The starting design is a 92-residue minibinder that lays two helices and a loop against its target, a MYM-type domain-containing protein from Acidobacteriota.

Target: MDAGPSNLANPFYRCAGPNCGVQKGSTDRWWLMWTSFGEYNRPLLYLCAWDEEIAQKEGTLHLCGERCAQRLQSQFMGNVRESQFKRTGA

Starting design: SLTREQRRRIEADQEENAQDAVRIFREFLAENRPKHSPGELRRLVAAYMKAARQQFRQQYEFSLMMNLNKEPDEELFERLWGELAARLRALL

Here is the predicted structure of the unmutated complex.
Amino acid sequence: MDAGPSNLANPFYRCAGPNCGVQKGSTDRWWLMWTSFGEYNRPLLYLCAWDEEIAQKEGTLHLCGERCAQRLQSQFMGNVRESQFKRTGA
Amino acid sequence: SLTREQRRRIEADQEENAQDAVRIFREFLAENRPKHSPGELRRLVAAYMKAARQQFRQQYEFSLMMNLNKEPDEELFERLWGELAARLRALL
């Protein structure tokens, strides 16, 4: 019965959503989000369901639900539009 | 490298994240301090700090991607993390 806090290497997943920070429970269904650059240096946003291997990758955001994911997605979309305007409008 | 405006945006984003982290850590301590011996709490805090650094790094990289800068400014990250870590340790 020793399932206590033996996760000293990576014991805690917390939501990266704005003003959130809830801790993930073992049965919670969470989301993963990360960004990358595609062809021609185009920013891309990835969203997928929780997977422990992906959750441990550097740069991956852990999100407790749709609302938090949507808030970050909105930030991403707004910043991409601003950047595209500056590049094409130059 | 980051422009002055990009740095300001990243610092503002990370300050919001730091405020959340401080609030959450205060809650973590309130929940765990009465349940554990000093030694057990010290180990939990060390694990918490490791996870907090990882999340702060993830948030930092997300903010950097938003400004289309592919190279992280490691000095900036270490300074912002150092400041947050000090704020967290001050709650102990």
């Amino acid at each position: 019965m020793d399932a206590g806090p033996s996760n000293l290497a990576n014991p805690f997943y917390r939501c990266a959503g704005p003003n959130c920070g809830v801790q993930k429970g073992s049965t919670d269904r969470w989301w993963l989000m990360w960004t990358s650059f595609g062809e021609y240096n185009r920013p891309l946003l990835y969203l997928c369901a929780w997977d422990e291997e992906i959750a441990q990758k550097e740069g991956t955001l852990h999100l407790c639900g749709e609302r938090c994911a949507q808030r970050l997605q909105s930030q991403f979309m707004g910043n991409v539009r601003e950047s595209q305007f500056k590049r094409t409008g130059a | 490298s980051l422009t002055r405006e990009q740095r300001r945006r990243i610092e503002a984003d990370q300050e919001e994240n730091a405020q959340d982290a401080v609030r959450i850590f205060r809650e973590f301590l309130a929940e765990n301090r009465p349940k554990h011996s000093p030694g057990e709490l010290r180990r939990l805090v060390a694990a918490y700090m490791k996870a907090a650094r990882q999340q702060f790094r993830q948030q930092y990289e997300f903010s950097l991607m938003m400004n289309l800068n592919k190279e992280p400014d490691e000095e900036l990250f270490e300074r912002l993390w150092g400041e947050l870590a000090a704020r967290l340790r001050a709650l102990l």

The binder's first helix meets the target loop running from F12 to G21. Its second helix reaches from that loop, past target E58, to a largely hydrophobic surface around target T35, L72 and F76. All structures and changes in binding here come from computation, not experiment. Each design is compared with the best so far, called the reference, and mutations carry forward only when the reference changes.

Problem: Binder I24, in the first helix, rests against target R14 and G21. What does I24V do?

Solution: It gives a poorer predicted binder, with no reliable bound structure. Valine is one carbon smaller and may fill this spot less well.

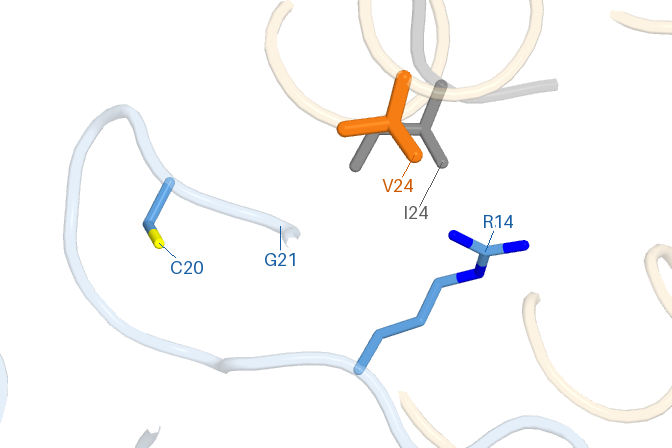
I24V beside target R14, C20 and G21, with the old side chain gray, the new one orange and target residues blue. Throughout, dashed lines are the polar contacts of just the one model drawn; only those that persist from model to model count as bonds in the text.

Problem: What about I24Q, at the same contact with target R14 and G21?

Solution: This is also expected to hurt, and the binder's placement is uncertain. Since smaller and more polar replacements both lose ground, isoleucine's hydrophobic bulk probably matters.

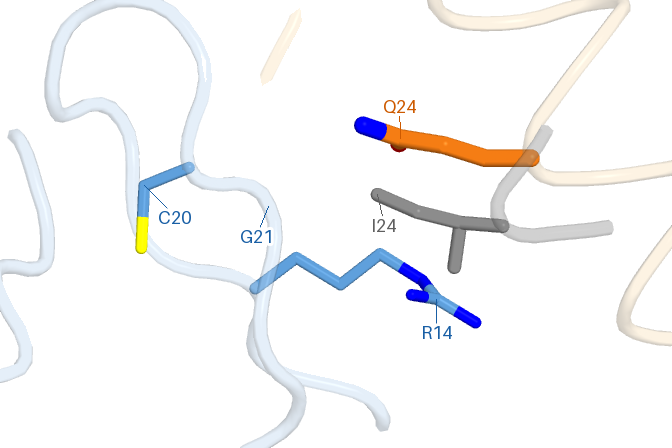
I24Q with target R14, C20 and G21.

Problem: In the second helix, binder Q55 hydrogen-bonds to the backbone of target R14. How does Q55L fare?

Solution: The design is less likely to bind, by the model, and no dependable pose emerges. Leucine's side chain cannot hydrogen-bond, so it may suit this exposed backbone poorly.

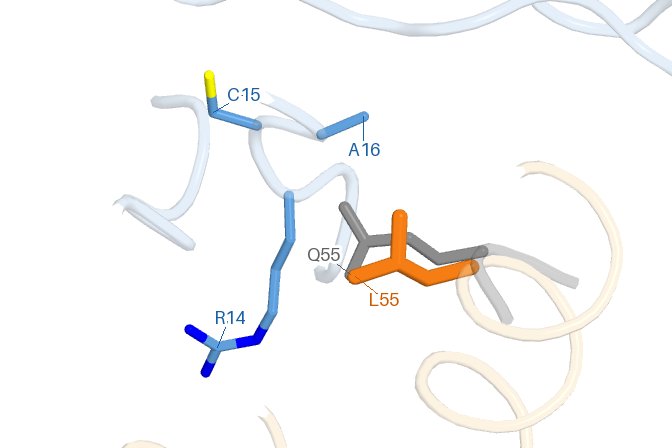
Q55L near target R14, C15 and A16.

Problem: Binder R9, in the first helix, lies near the similarly positive target K86. The binder's loop residue K70 touches target F37 and hydrogen-bonds to target N41. What follows from R9Y+K70S?

Solution: The result is a poorer predicted binder without a convincing pose. Losing the lysine's contacts may outweigh any relief from repulsion, though either mutation could be responsible.

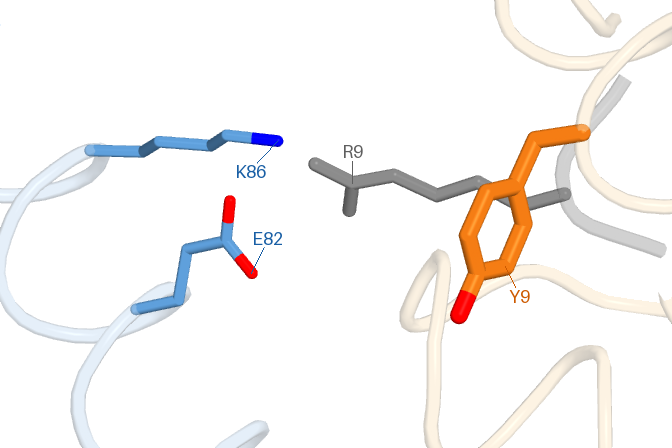
R9Y alongside target E82 and K86.

Problem: Binder F28, in the first helix, leans on target F12, while R43, in the second, has no lasting contact. What does F28D+R43Y do?

Solution: The pair is expected to hurt and leaves the complex poorly defined. Replacing an aromatic contact with a charge is a plausible cause, but R43Y may contribute.

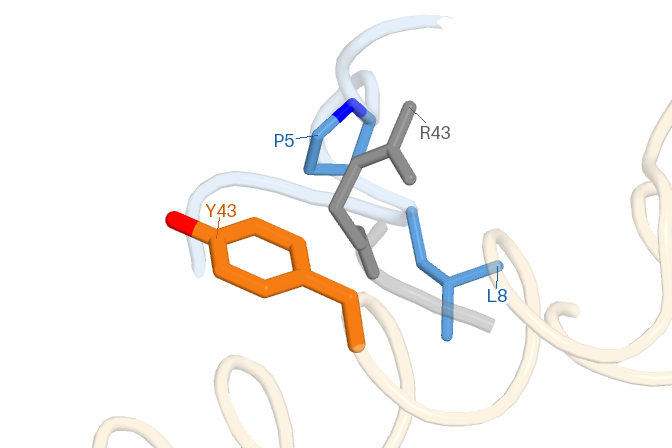
R43Y with target P5 and L8.

Problem: On the second helix, binder Q58 touches target G59, T60 and L61 and hydrogen-bonds to the T60 backbone. Binder M66 lies against target Q75, F76 and N79. How does Q58N+M66G compare?

Solution: It is a far better predicted binder and becomes the reference. N58 hydrogen-bonds to the backbones of target G59 and T60, and G66 makes a backbone-to-backbone hydrogen bond with target V80. Binder F62 gains target M33 and L45, and binder D13 bonds to target N79, although binder F28's contact and Q55's hydrogen bond drop away. Smaller side chains may let the helix settle closer, but neither mutation can be credited alone.

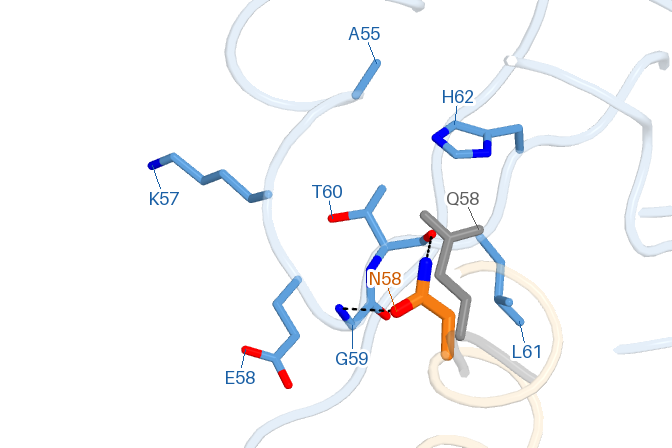
Q58N beside target G59, T60 and their neighbours.

Problem: Binder A51, in the second helix, contacts target F12, and binder Q55 now only grazes target R14, C15 and A16. What comes of A51M+Q55H?

Solution: By the model, binding becomes less likely. M51 still meets target F12, and H55 sits against target R14 and A16, so the contacts offer no clear explanation.

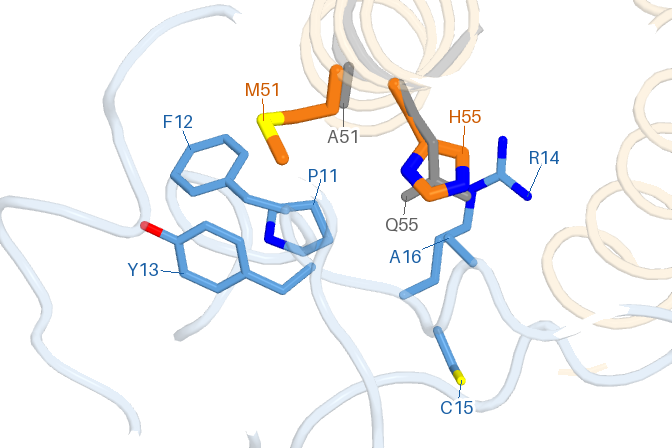
A51M+Q55H along the target loop from P11 to A16.

Problem: Binder E40, in the second helix, makes no consistent target contact. Does E40Q matter?

Solution: Predicted binding is about the same, so the reference stands. Binder L44 picks up target F12, but Q40 stays off the interface, which probably explains the tolerance.

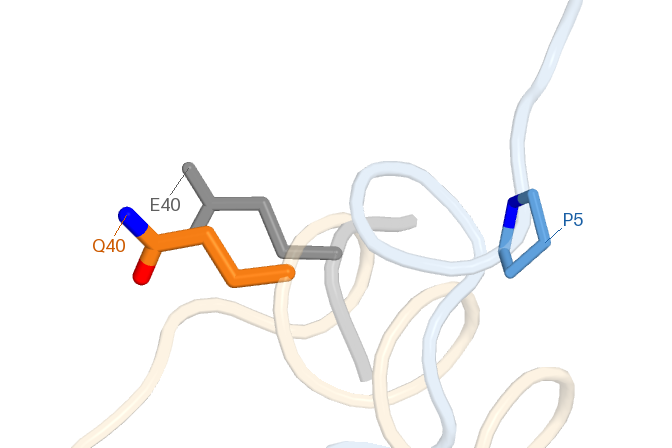
E40Q shown with target P5.

Problem: Binder E61, in the second helix, sits near another negative charge, target E58. What is the effect of E61L?

Solution: It is expected to help, and the reference now includes it. The leucine rests against target E58, which also forms a salt bridge with binder R57. Removing the repulsion likely frees that glutamate to pair with the arginine.

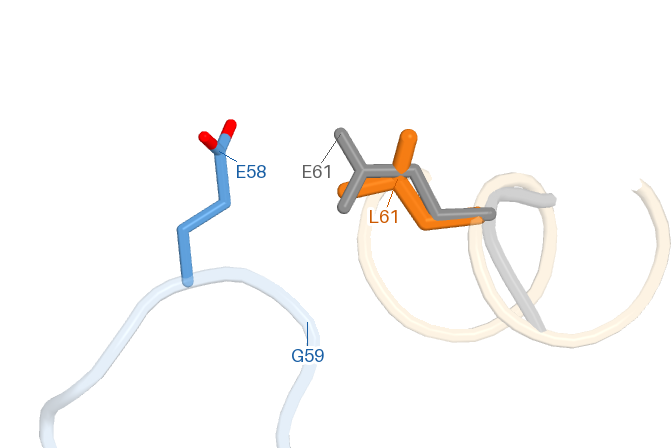
E61L next to target E58 and G59.

Problem: Binder L44, in the second helix, has no steady partner in this reference. What happens with L44E?

Solution: The design is about as likely to bind, by the model, and is not kept. Binder R9 trades target N79 for S83, while E44 finds no partner, suggesting a peripheral position.

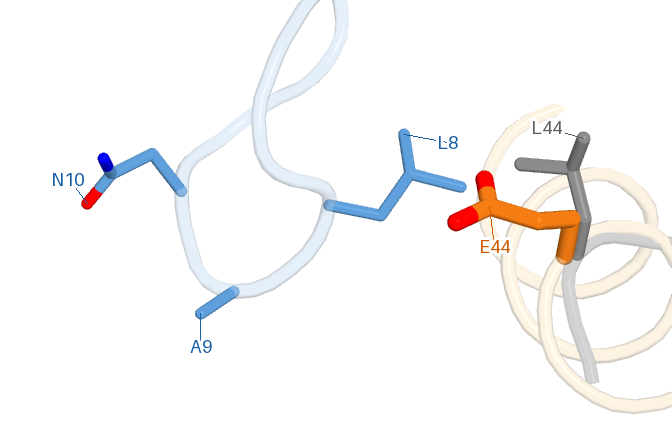
L44E with target L8, A9 and N10.

Problem: Late in the second helix, binder M65 covers target T35, S36 and F37. Binder N69, in the loop, just brushes that same F37. How does M65A+N69V do?

Solution: This better predicted binder becomes the reference. A65 retains target T35 and F37, and V69 remains marginal. Binder R9 switches from target N79 to S83, and binder L44 meets target F12. Alanine may fit the target strand more easily, though its effect cannot be separated from valine's.

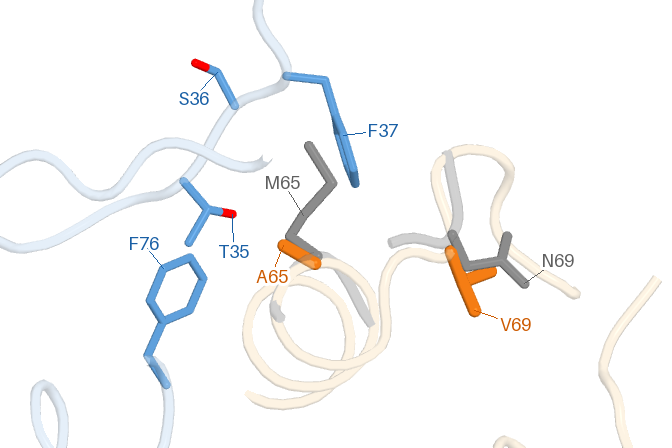
M65A+N69V near target T35, S36, F37 and F76.

Problem: Binder R9 now hydrogen-bonds to target S83, and binder N58 to the backbones of target G59 and T60. What does R9H+N58H bring?

Solution: Together they are expected to hurt. H9 contacts target E82 and bonds to target K86, while H58 keeps the bond to target G59 but loses that to T60. Histidine may match this loop less well than asparagine, although R9H could share the blame.

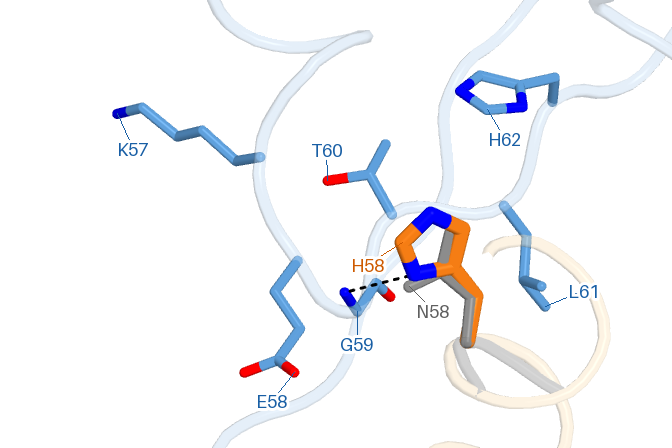
N58H against the target stretch from K57 to H62.

Problem: Binder K70 still touches target F37 and hydrogen-bonds to target N41. What about K70P?

Solution: Little change in binding is expected, and the reference keeps its lysine. Proline nestles against both target residues, perhaps offsetting the missing hydrogen bond.

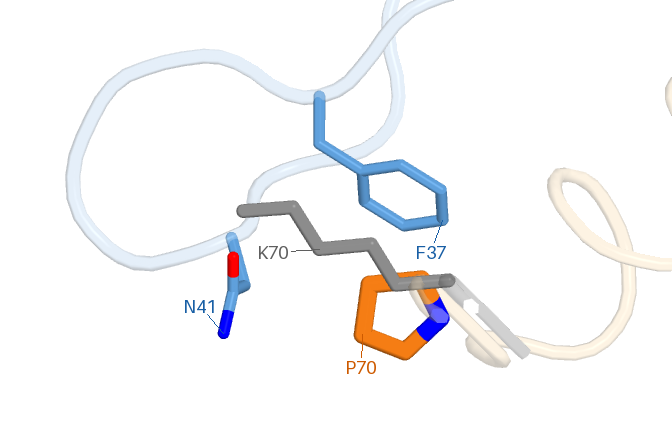
K70P beside target F37 and N41.

Problem: In the second helix, binder Q59 skims target A16 and L61, and binder N67 skims target N79 and S83. Where does Q59Y+N67Q land?

Solution: It is a comparable predicted binder and is not carried forward. Y59 hydrogen-bonds to target Q75, while Q67 stays at the fringe. New contacts may be cancelled by losses, including binder D13's bond to target N79 and binder F62's contact with target M33.

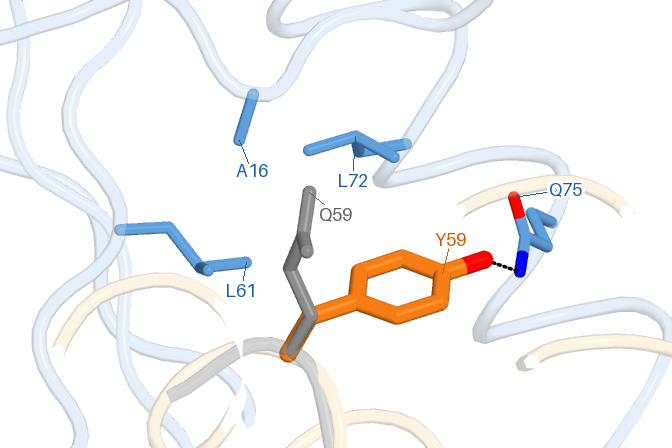
Q59Y among target A16, L61, L72 and Q75.

Problem: Binder D20, in the first helix, hydrogen-bonds to the backbone of target N19, and binder L61 touches target E58. What does D20T+L61Q do?

Solution: Modelled binding holds roughly level, leaving the reference unchanged. T20 rests on target N19, and Q61 hydrogen-bonds to target E58, which loses its salt bridge. This suggests that avoiding negative charge at binder position 61 matters more than having leucine.

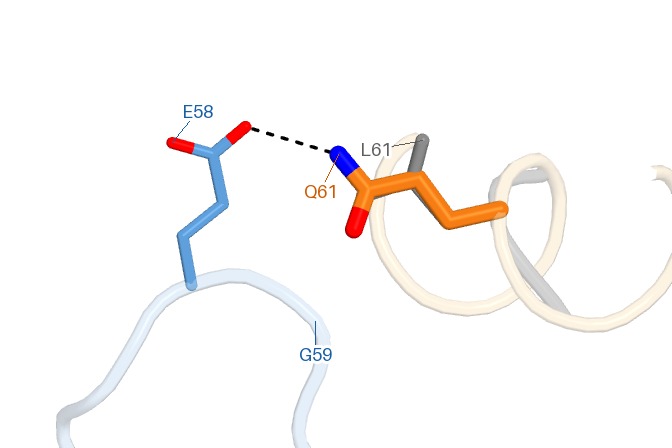
L61Q with target E58 and G59.

Problem: Binder G66 shares a backbone hydrogen bond with target V80, and binder K70 engages target F37 and N41. How does G66V+K70F fare?

Solution: It is far less likely to bind, by the model, and yields no trustworthy pose. Branched valine may block the close approach that glycine allows. Position 70's tolerance of proline points the same way, but does not rule out harm from phenylalanine.

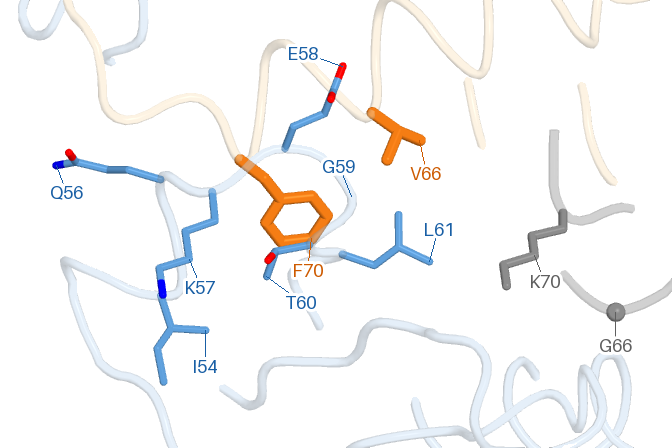
G66V+K70F laid onto the reference's pose, with target I54 and Q56 through L61 drawn.

The best design overall is Q58N+E61L+M65A+M66G+N69V, a far better predicted binder than the start, with a confidently modelled interface.

Final design: SLTREQRRRIEADQEENAQDAVRIFREFLAENRPKHSPGELRRLVAAYMKAARQQFRNQYLFSLAGNLVKEPDEELFERLWGELAARLRALL

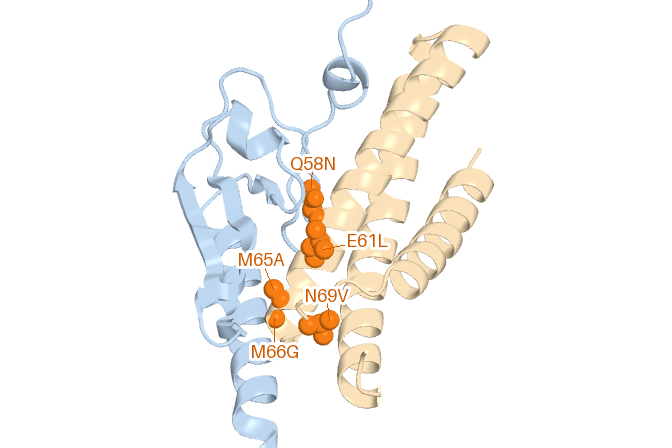
The final complex, with the target pale blue, the binder pale orange and side chains that differ from the start as orange spheres.

Against this target, the predictions favor a second helix that seats aromatic F62 among target M33, T35, L45, L61, L72 and F76. Around it they favor compact residues, though these were introduced in pairs: asparagine at 58 to hydrogen-bond to target backbone, alanine at 65 and glycine at 66. Target E58 is best met by an uncharged residue at binder position 61, with binder R57 nearby.

Along the target's F12 to G21 loop, the predictions favor keeping the binder's hydrophobic I24 and F28, small A51 and polar Q55. Binder positions 40 and 44 look more forgiving. The things to avoid are a smaller or polar residue at 24, negative charge at 61 and, probably, bulk at 58 or 66.